A two-helix minibinder against a Chryseobacterium plasmid mobilization protein

The starting design was a 65-residue minibinder, two helices joined by an acidic loop, lying along the helical C-terminal half of a plasmid mobilization protein from Chryseobacterium. All structures and outcomes here were computed, and none was measured.

Target: MNKETYIQIRIDKTEKERIVKKAHYIGLTLSEYLRQLCIYGDLRNTPESVVVDLRRIGININQITRRVNGGSATKDQVLIELEILLEELKRINLR

Starting design: NKKIAKLIKKDIKKIKKYLKKLLKSISSEPDDDDADQRYRIKMIKRLMKRVKKLQKIYRKLLKKK

Computed backbone of the complex, before any changes:
């Protein structure tokens, strides 16, 4: 896919590293991650989308717990996943 | 609207259950002066607080109807 233009923002080095880690954790490039959050994130959720998001969050929390109990989750992975889930919950609550 | 509110209630109940399980699992690890461990626990507690806020919101929607 060809991109014709750019969006540039100034962020500090620590913020950039954290965003890059979040993108790579879920298998996306930095650009793909930012595009997903900015374009497909809703400022207002429909009631149906709220149900979908809550169900997804619950499944993800359960998966994190299973990995912690099974010893396969690192401390950094758990932290990154919790931050993503908190942001997802905040997005729902902005309705 | 009643169907959606019931689904939201069900999913919030599940999330609260899963968060309590996750907190128990993480709290069983060493937690002396590990700042990362304390931060993970704090983050789980933030999630619980946010879910309680959502629960209050949907309860008001159910009463209004």
């Amino acid at each position: 896919m060809n991109k014709e233009t750019y969006i540039q923002i100034r962020i500090d080095k620590t913020e950039k590293e954290r965003i890059v880690k979040k993108a790579h954790y879920i298998g996306l490039t930095l650009s793909e991650y930012l595009r997903q959050l900015c374009i497909y994130g809703d400022l207002r959720n429909t009631p149906e989308s709220v149900v979908v998001d809550l169900r997804r969050i619950g499944i993800n929390i359960n998966q994190i717990t299973r990995r912690v109990n099974g010893g396969s989750a690192t401390k950094d992975q758990v932290l990154i996943e919790l931050e993503i889930l908190l942001e997802e919950l905040k997005r729902i609550n902005l309705r | 609207n009643k169907k959606i509110a019931k689904l939201i209630k069900k999913d919030i109940k599940k999330i609260k259950k899963y968060l309590k399980k996750l907190l128990k699992s993480i709290s069983s690890e060493p937690d002396d002066d590990d700042a990362d461990q304390r931060y993970r626990i704090k983050m789980i507690k933030r999630l619980m607080k946010r879910v309680k806020k959502l629960q209050k919101i949907y309860r008001k929607l159910l009463k209004k109807k």

Binder helix 1 followed the target from Pro47 to Asn69, making mostly nonpolar contacts plus a salt bridge from its Asp11 to target Arg55. Helix 2 ran along the target from Lys75 to Asn93, a stretch rich in leucine. Each step mutated the incumbent, the best design so far, and was compared with it. All mutations were in the binder.

1. L7Q/L47S changed Leu7 in helix 1, which touched target Val51, and Leu47 in helix 2, which lay against target Leu85, Leu86 and Leu89. The variant ranked far lower, with no reliable placement on the target. Both mutations put polar groups at nonpolar contacts, so either could have been responsible.

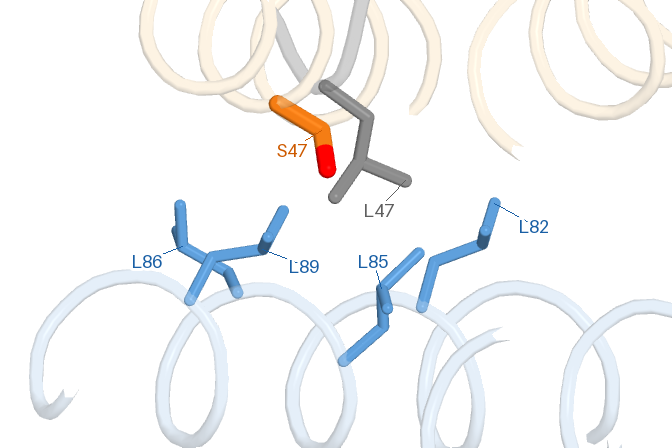
L47S near target Leu82, Leu85, Leu86 and Leu89, with the old side chain gray, the new one orange and target residues blue. The close-ups each come from a single predicted structure, whose polar contacts are dashed; the text goes by what most predictions agree on, which may be fewer bonds.

2. V51L/I57V altered helix 2, where Val51 met target Leu89 and Ile57 grazed target Asn93. The modelled interaction got much weaker, and the binding position became uncertain. Both mutations preserved nonpolar character, which suggests that shape mattered, but their effects could not be separated.

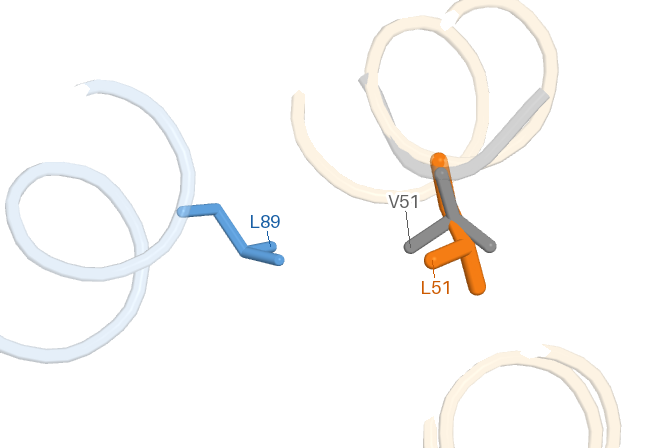
V51L, overlaid on the earlier pose, near target Leu89.

3. I8V/R46M replaced Ile8, which rested on target Val50 and Leu54 from helix 1, and Arg46, which touched target Leu86 from helix 2. This design ranked lower and lacked a dependable pose. Valine's missing methyl group may have loosened the packing, though this pair alone could not show that.

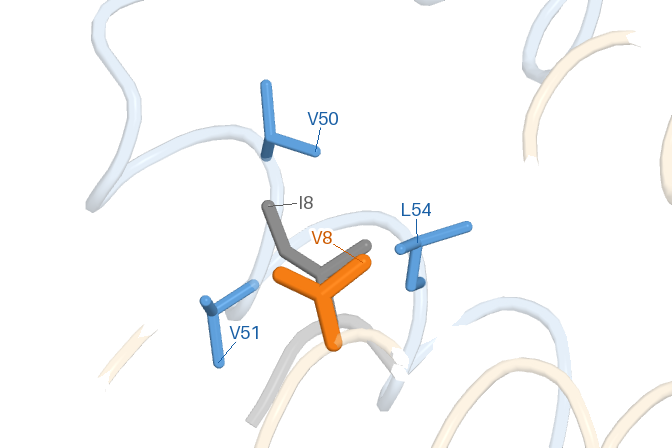
I8V, overlaid on the earlier pose, near target Val50, Val51 and Leu54.

4. L47S alone changed the residue lying against target Leu85, Leu86 and Leu89. The result was expected to be a far weaker binder, and no trustworthy complex emerged. Small, polar serine probably left this leucine patch uncovered. The mutation was enough to produce a drop like that of step 1, leaving the effect of L7Q unknown.

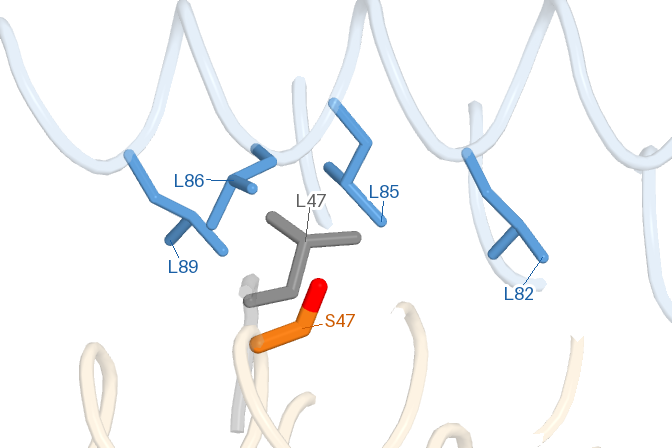
L47S beside target Leu82, Leu85, Leu86 and Leu89.

5. E29M changed a loop glutamate that only brushed target Val68. The modelled interaction got stronger, and this variant became the incumbent. Met29 packed against target Val68 and Lys75. Elsewhere, binder Ile26 reached Val68, Asp32 formed a salt bridge with Lys75, and Tyr58 met Leu94. A flexible nonpolar side chain probably suited the valine surface better than a carboxylate, which is costly to shield from water.

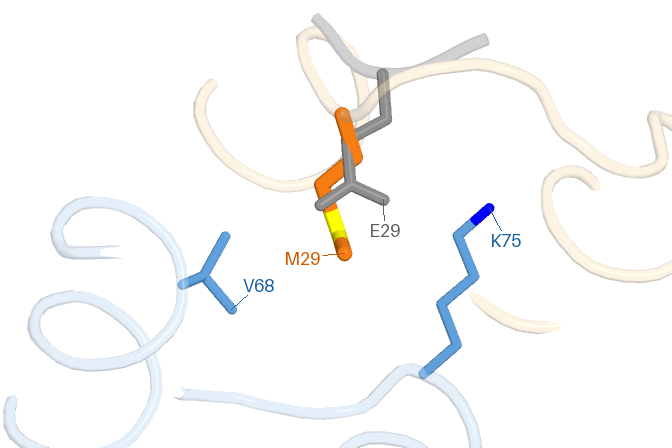
E29M with target Val68 and Lys75.

6. I8A/I15K replaced two helix 1 residues: Ile8, then against target Val50, Val51 and Leu54, and Ile15, against target Leu54 and Ile57. The design ranked far below the incumbent and could not be placed with confidence. Alanine could have left a cavity and lysine could have brought charge into a nonpolar groove, but neither was tested alone.

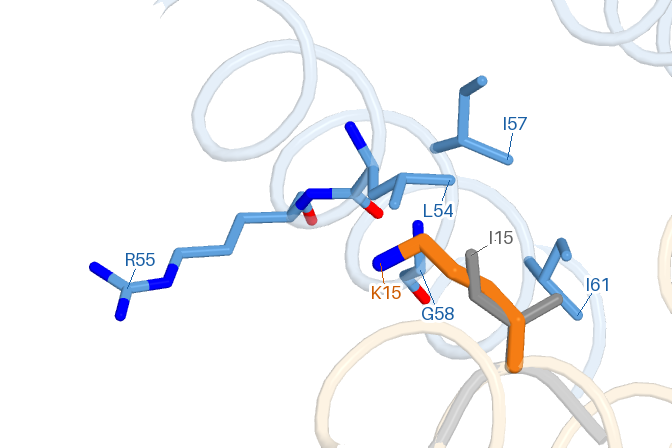
I15K, overlaid on the earlier pose, near target Leu54, Ile57 and Ile61.

7. L22I swapped the helix 1 leucine that contacted target Ile61, Ile64 and Thr65 for its isomer. A much weaker binder was predicted, with no settled pose. Since size and hydrophobicity hardly changed, shape was the likely cause: isoleucine branches next to the backbone, fills space differently and is somewhat less suited to a helix.

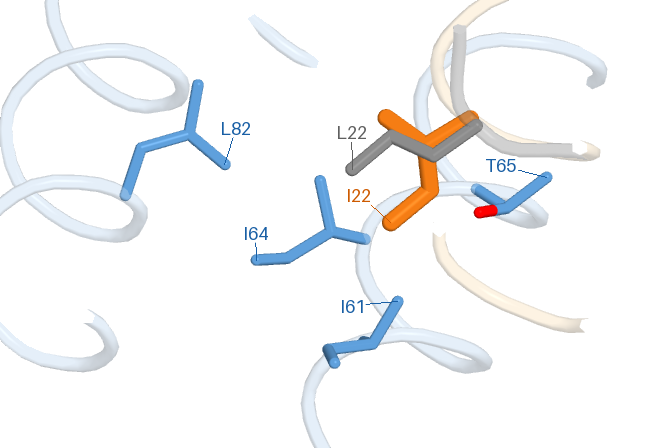
L22I, overlaid on the earlier pose, near target Ile61, Ile64, Thr65 and Leu82.

8. L19F/R46K changed Leu19, which touched target Ile61 from helix 1, and Arg46, which now sat near the like charge of target Lys90. The pair ranked lower. Phe19 kept Ile61 and reached target Leu89, while Lys46 made no lasting contact. Binder Leu7 lost Val51, Ile15 lost Ile57, and Ile26 moved from Val68 to Val78. The larger ring may have displaced helix 1, an effect that new contacts elsewhere did not offset.

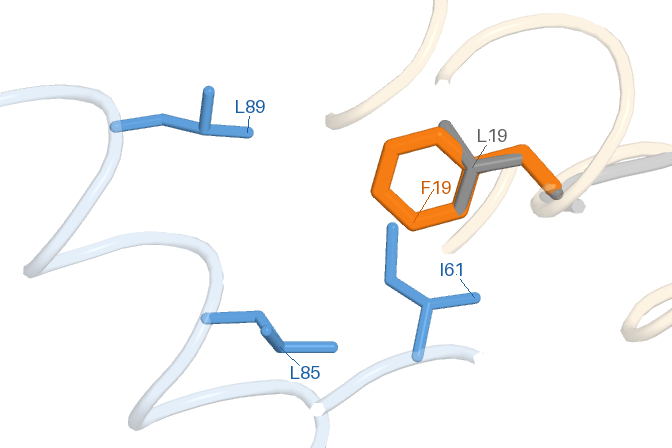
L19F with target Ile61, Leu85 and Leu89.

9. I26S/R50V replaced Ile26, which lay on target Val68 at the end of helix 1, and Arg50 in helix 2. That arginine packed against target Leu89 and hydrogen-bonded to the backbone of Leu89, Lys90 and Ile92. The modelled interaction weakened sharply, leaving the pose in doubt. Valine's side chain cannot donate those bonds and serine offers little nonpolar surface, so both were plausible causes.

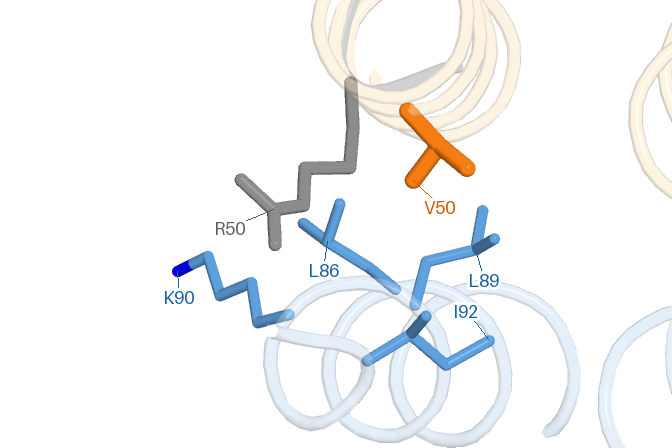
R50V, overlaid on the earlier pose, near target Leu86, Leu89, Lys90 and Ile92.

10. R46M alone removed the positive charge near target Lys90. The ranking was essentially unchanged, and the incumbent stayed. Met46 packed on target Leu86, while binder Asp32 lost its salt bridge to Lys75. Position 46 therefore seemed tolerant, which made I8V the likelier cause in step 3, although the incumbent had changed since then.

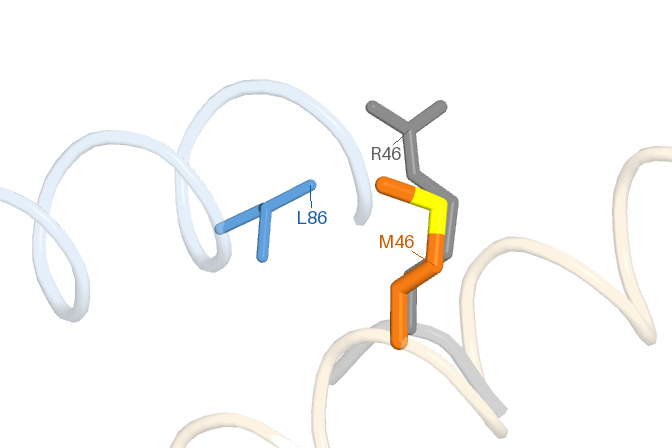
R46M with target Leu86.

11. L19F/V51I enlarged Leu19, against target Ile61, and Val51, against target Leu89. This variant was expected to be a weaker binder. Both new side chains kept those partners, and binder Lys3 and Ile4 reached target Glu32 and Leu28, respectively. However, Leu7 again lost Val51, Ile15 lost Ile57 and Ile26 lost Val68. The repeat of step 8's losses pointed to Phe19 shifting the helix, without proving it.

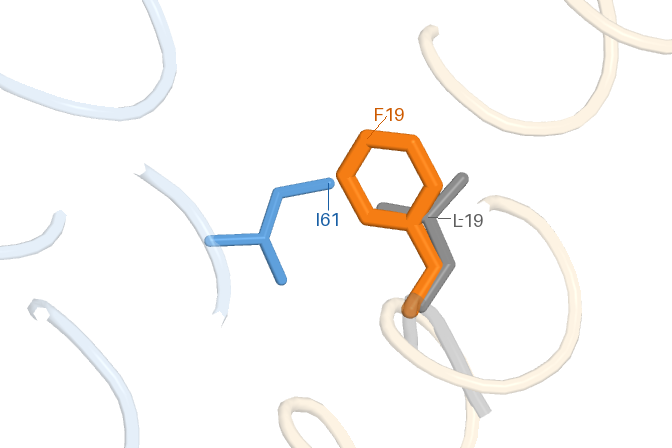
L19F with target Ile61, the old binder overlaid on the new pose.

12. Y18P/L22M changed Tyr18, which covered target Gly58, Ile61 and Asn62, and Leu22, which met target Ile61, Ile64 and Thr65. The design ranked much lower, and its placement was unreliable. Proline lacks the backbone NH that a helix needs and probably disrupted helix 1. Methionine's own effect remained unknown.

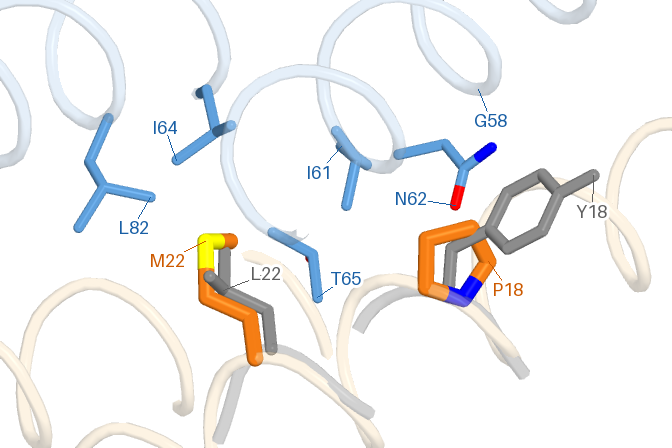
Y18P/L22M, overlaid on the earlier pose, near target Gly58, Ile61, Asn62, Ile64 and Thr65.

13. Y18V put a short, branched side chain in place of the ring over target Gly58, Ile61 and Asn62. The modelled interaction got weaker. Val18 touched only Ile61, and binder Ile15 lost Ile57, although the binder's N-terminus gained contacts with target Leu28, Glu32 and Tyr40. Glycine leaves a hollow on a helix surface, which tyrosine could probably fill and valine could not.

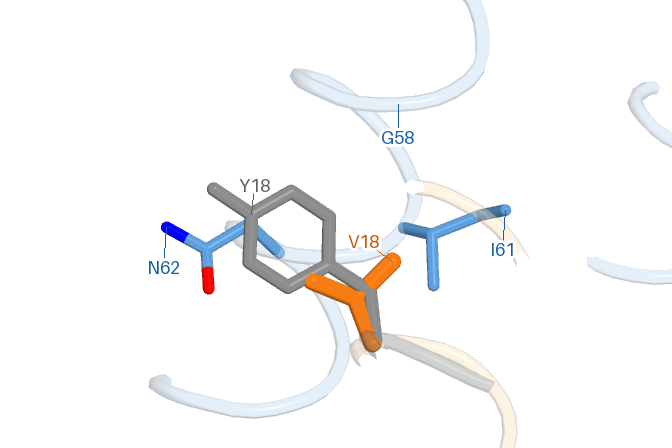
Y18V with target Gly58, Ile61 and Asn62, the old binder overlaid on the new pose.

14. A5Y/S25A changed both ends of helix 1: Ala5 had no persistent target contact, and Ser25 hydrogen-bonded to target Asn69. The variant ranked far higher and became the incumbent. Tyr5 packed on target Pro47, and Ala25 on Val68. Binder Ile4 gained Val51 and Ile8 gained Pro47, while Ile26 moved from Val68 to Val78, and Leu7 and Leu61 lost their packing on Val51 and Leu94. Aromatic rings stack well on proline, and alanine favors helices, so either mutation or both could have outweighed the lost hydrogen bond.

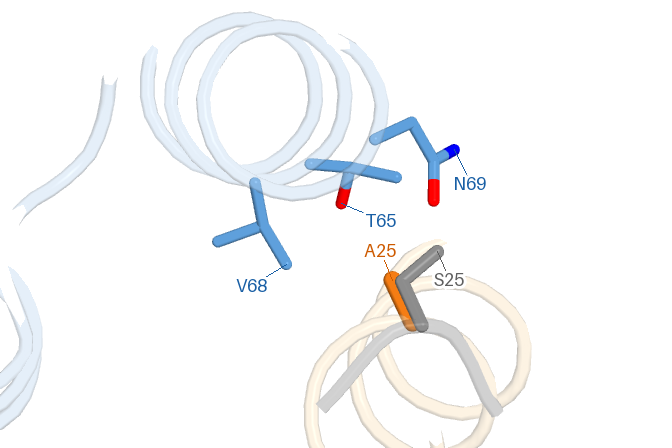
S25A with target Thr65, Val68 and Asn69.

15. D31E lengthened a loop aspartate that formed a salt bridge with target Lys75. Predicted binding stayed about level, and the mutation was not kept. Glu31 made no consistent target contact. The bridge may have been dispensable because neighboring binder Asp32 also paired with Lys75.

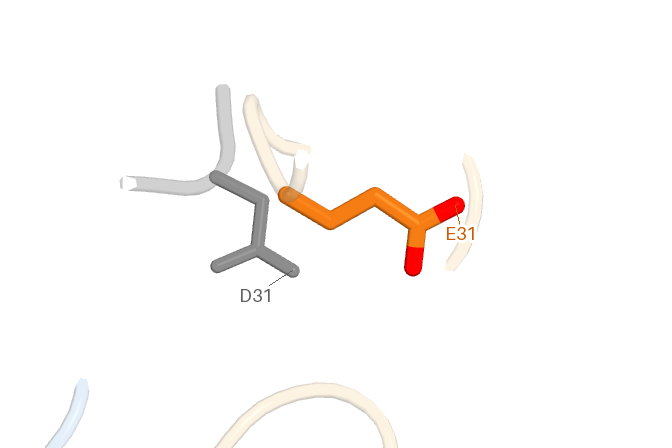
Close-up of D31E, with the old binder overlaid on the new pose.

16. I8V/D32Y changed Ile8, now against target Pro47, Val50 and Val51, and loop residue Asp32, which paired with target Lys75. The result ranked below the incumbent. Val8 kept the same partners, Tyr32 found no steady one, and binder Ile12 lost target Leu54. Looser packing at position 8 would agree with step 3, but the missing salt bridge could also have contributed.

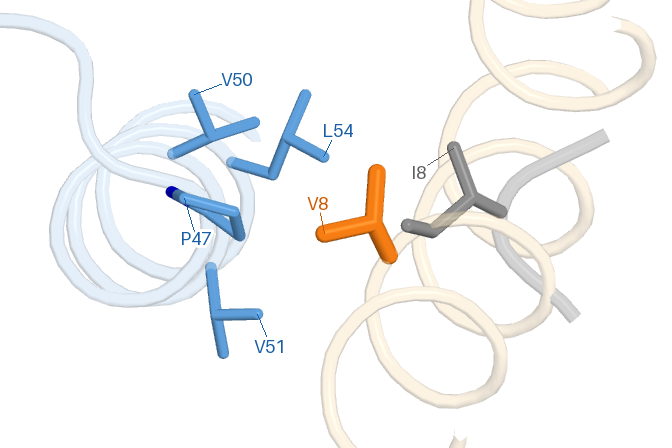
I8V with target Pro47, Val50, Val51 and Leu54.

17. L7F/Y18F replaced Leu7, by then only skimming target Val51 and Arg55, and Tyr18, over target Gly58, Ile61 and Asn62. A far weaker binder was expected. The binder adopted a different pose, in which neither phenylalanine held a contact with the target. Added bulk at position 7 or the missing hydroxyl at 18 might have been responsible, but the contacts did not explain the move.

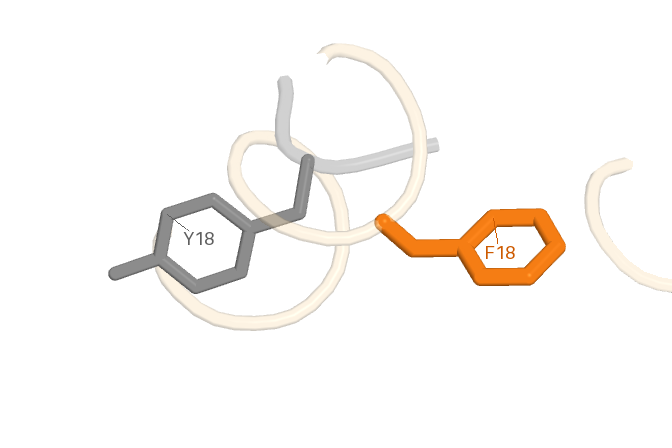
Close-up of Y18F, with the old binder overlaid on the new pose.

The best design was the one from step 14, carrying A5Y/S25A/E29M. It ranked far higher than the start, and its interface was predicted with confidence.

Final design: NKKIYKLIKKDIKKIKKYLKKLLKAISSMPDDDDADQRYRIKMIKRLMKRVKKLQKIYRKLLKKK

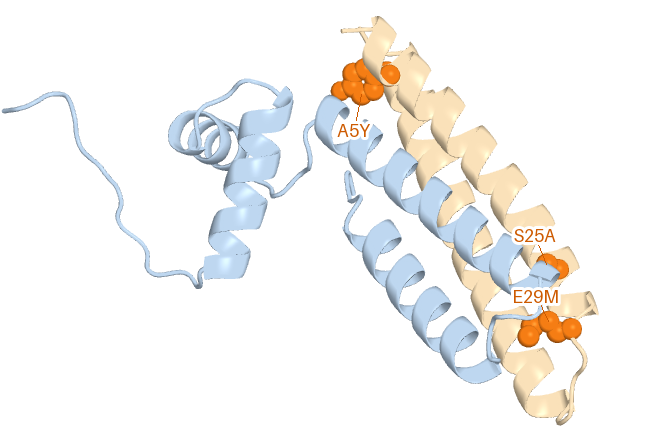
The final complex, with the target pale blue, the binder pale orange and side chains that differ from the start as orange spheres.

Against this target, the predictions favor closely fitted nonpolar side chains along both binder helices. Single mutations supported Leu47 on the target's Leu85, Leu86 and Leu89, Leu22 against Ile61, Ile64 and Thr65, the large ring of Tyr18 over Gly58, and Met29 beside Val68. Tyr5 on target Pro47 and Ala25 on Val68 were favored as a pair. Evidence for retaining binder Ile8, Ile15, Leu19, Ile26, Val51 and the backbone-binding Arg50 came only from combined mutations. Binder Asp11 kept its salt bridge to target Arg55 but was never tested. Acidic loop residues complemented target Lys75, though glutamate at binder position 31 and methionine at 46 made little difference.

The predictions argue against small or polar residues on the hydrophobic patches, proline within helix 1 and, more tentatively, extra bulk at binder positions 19 and 51. Even conservative swaps deserve caution, since leucine to isoleucine at position 22 was enough to lose a reliable modelled complex.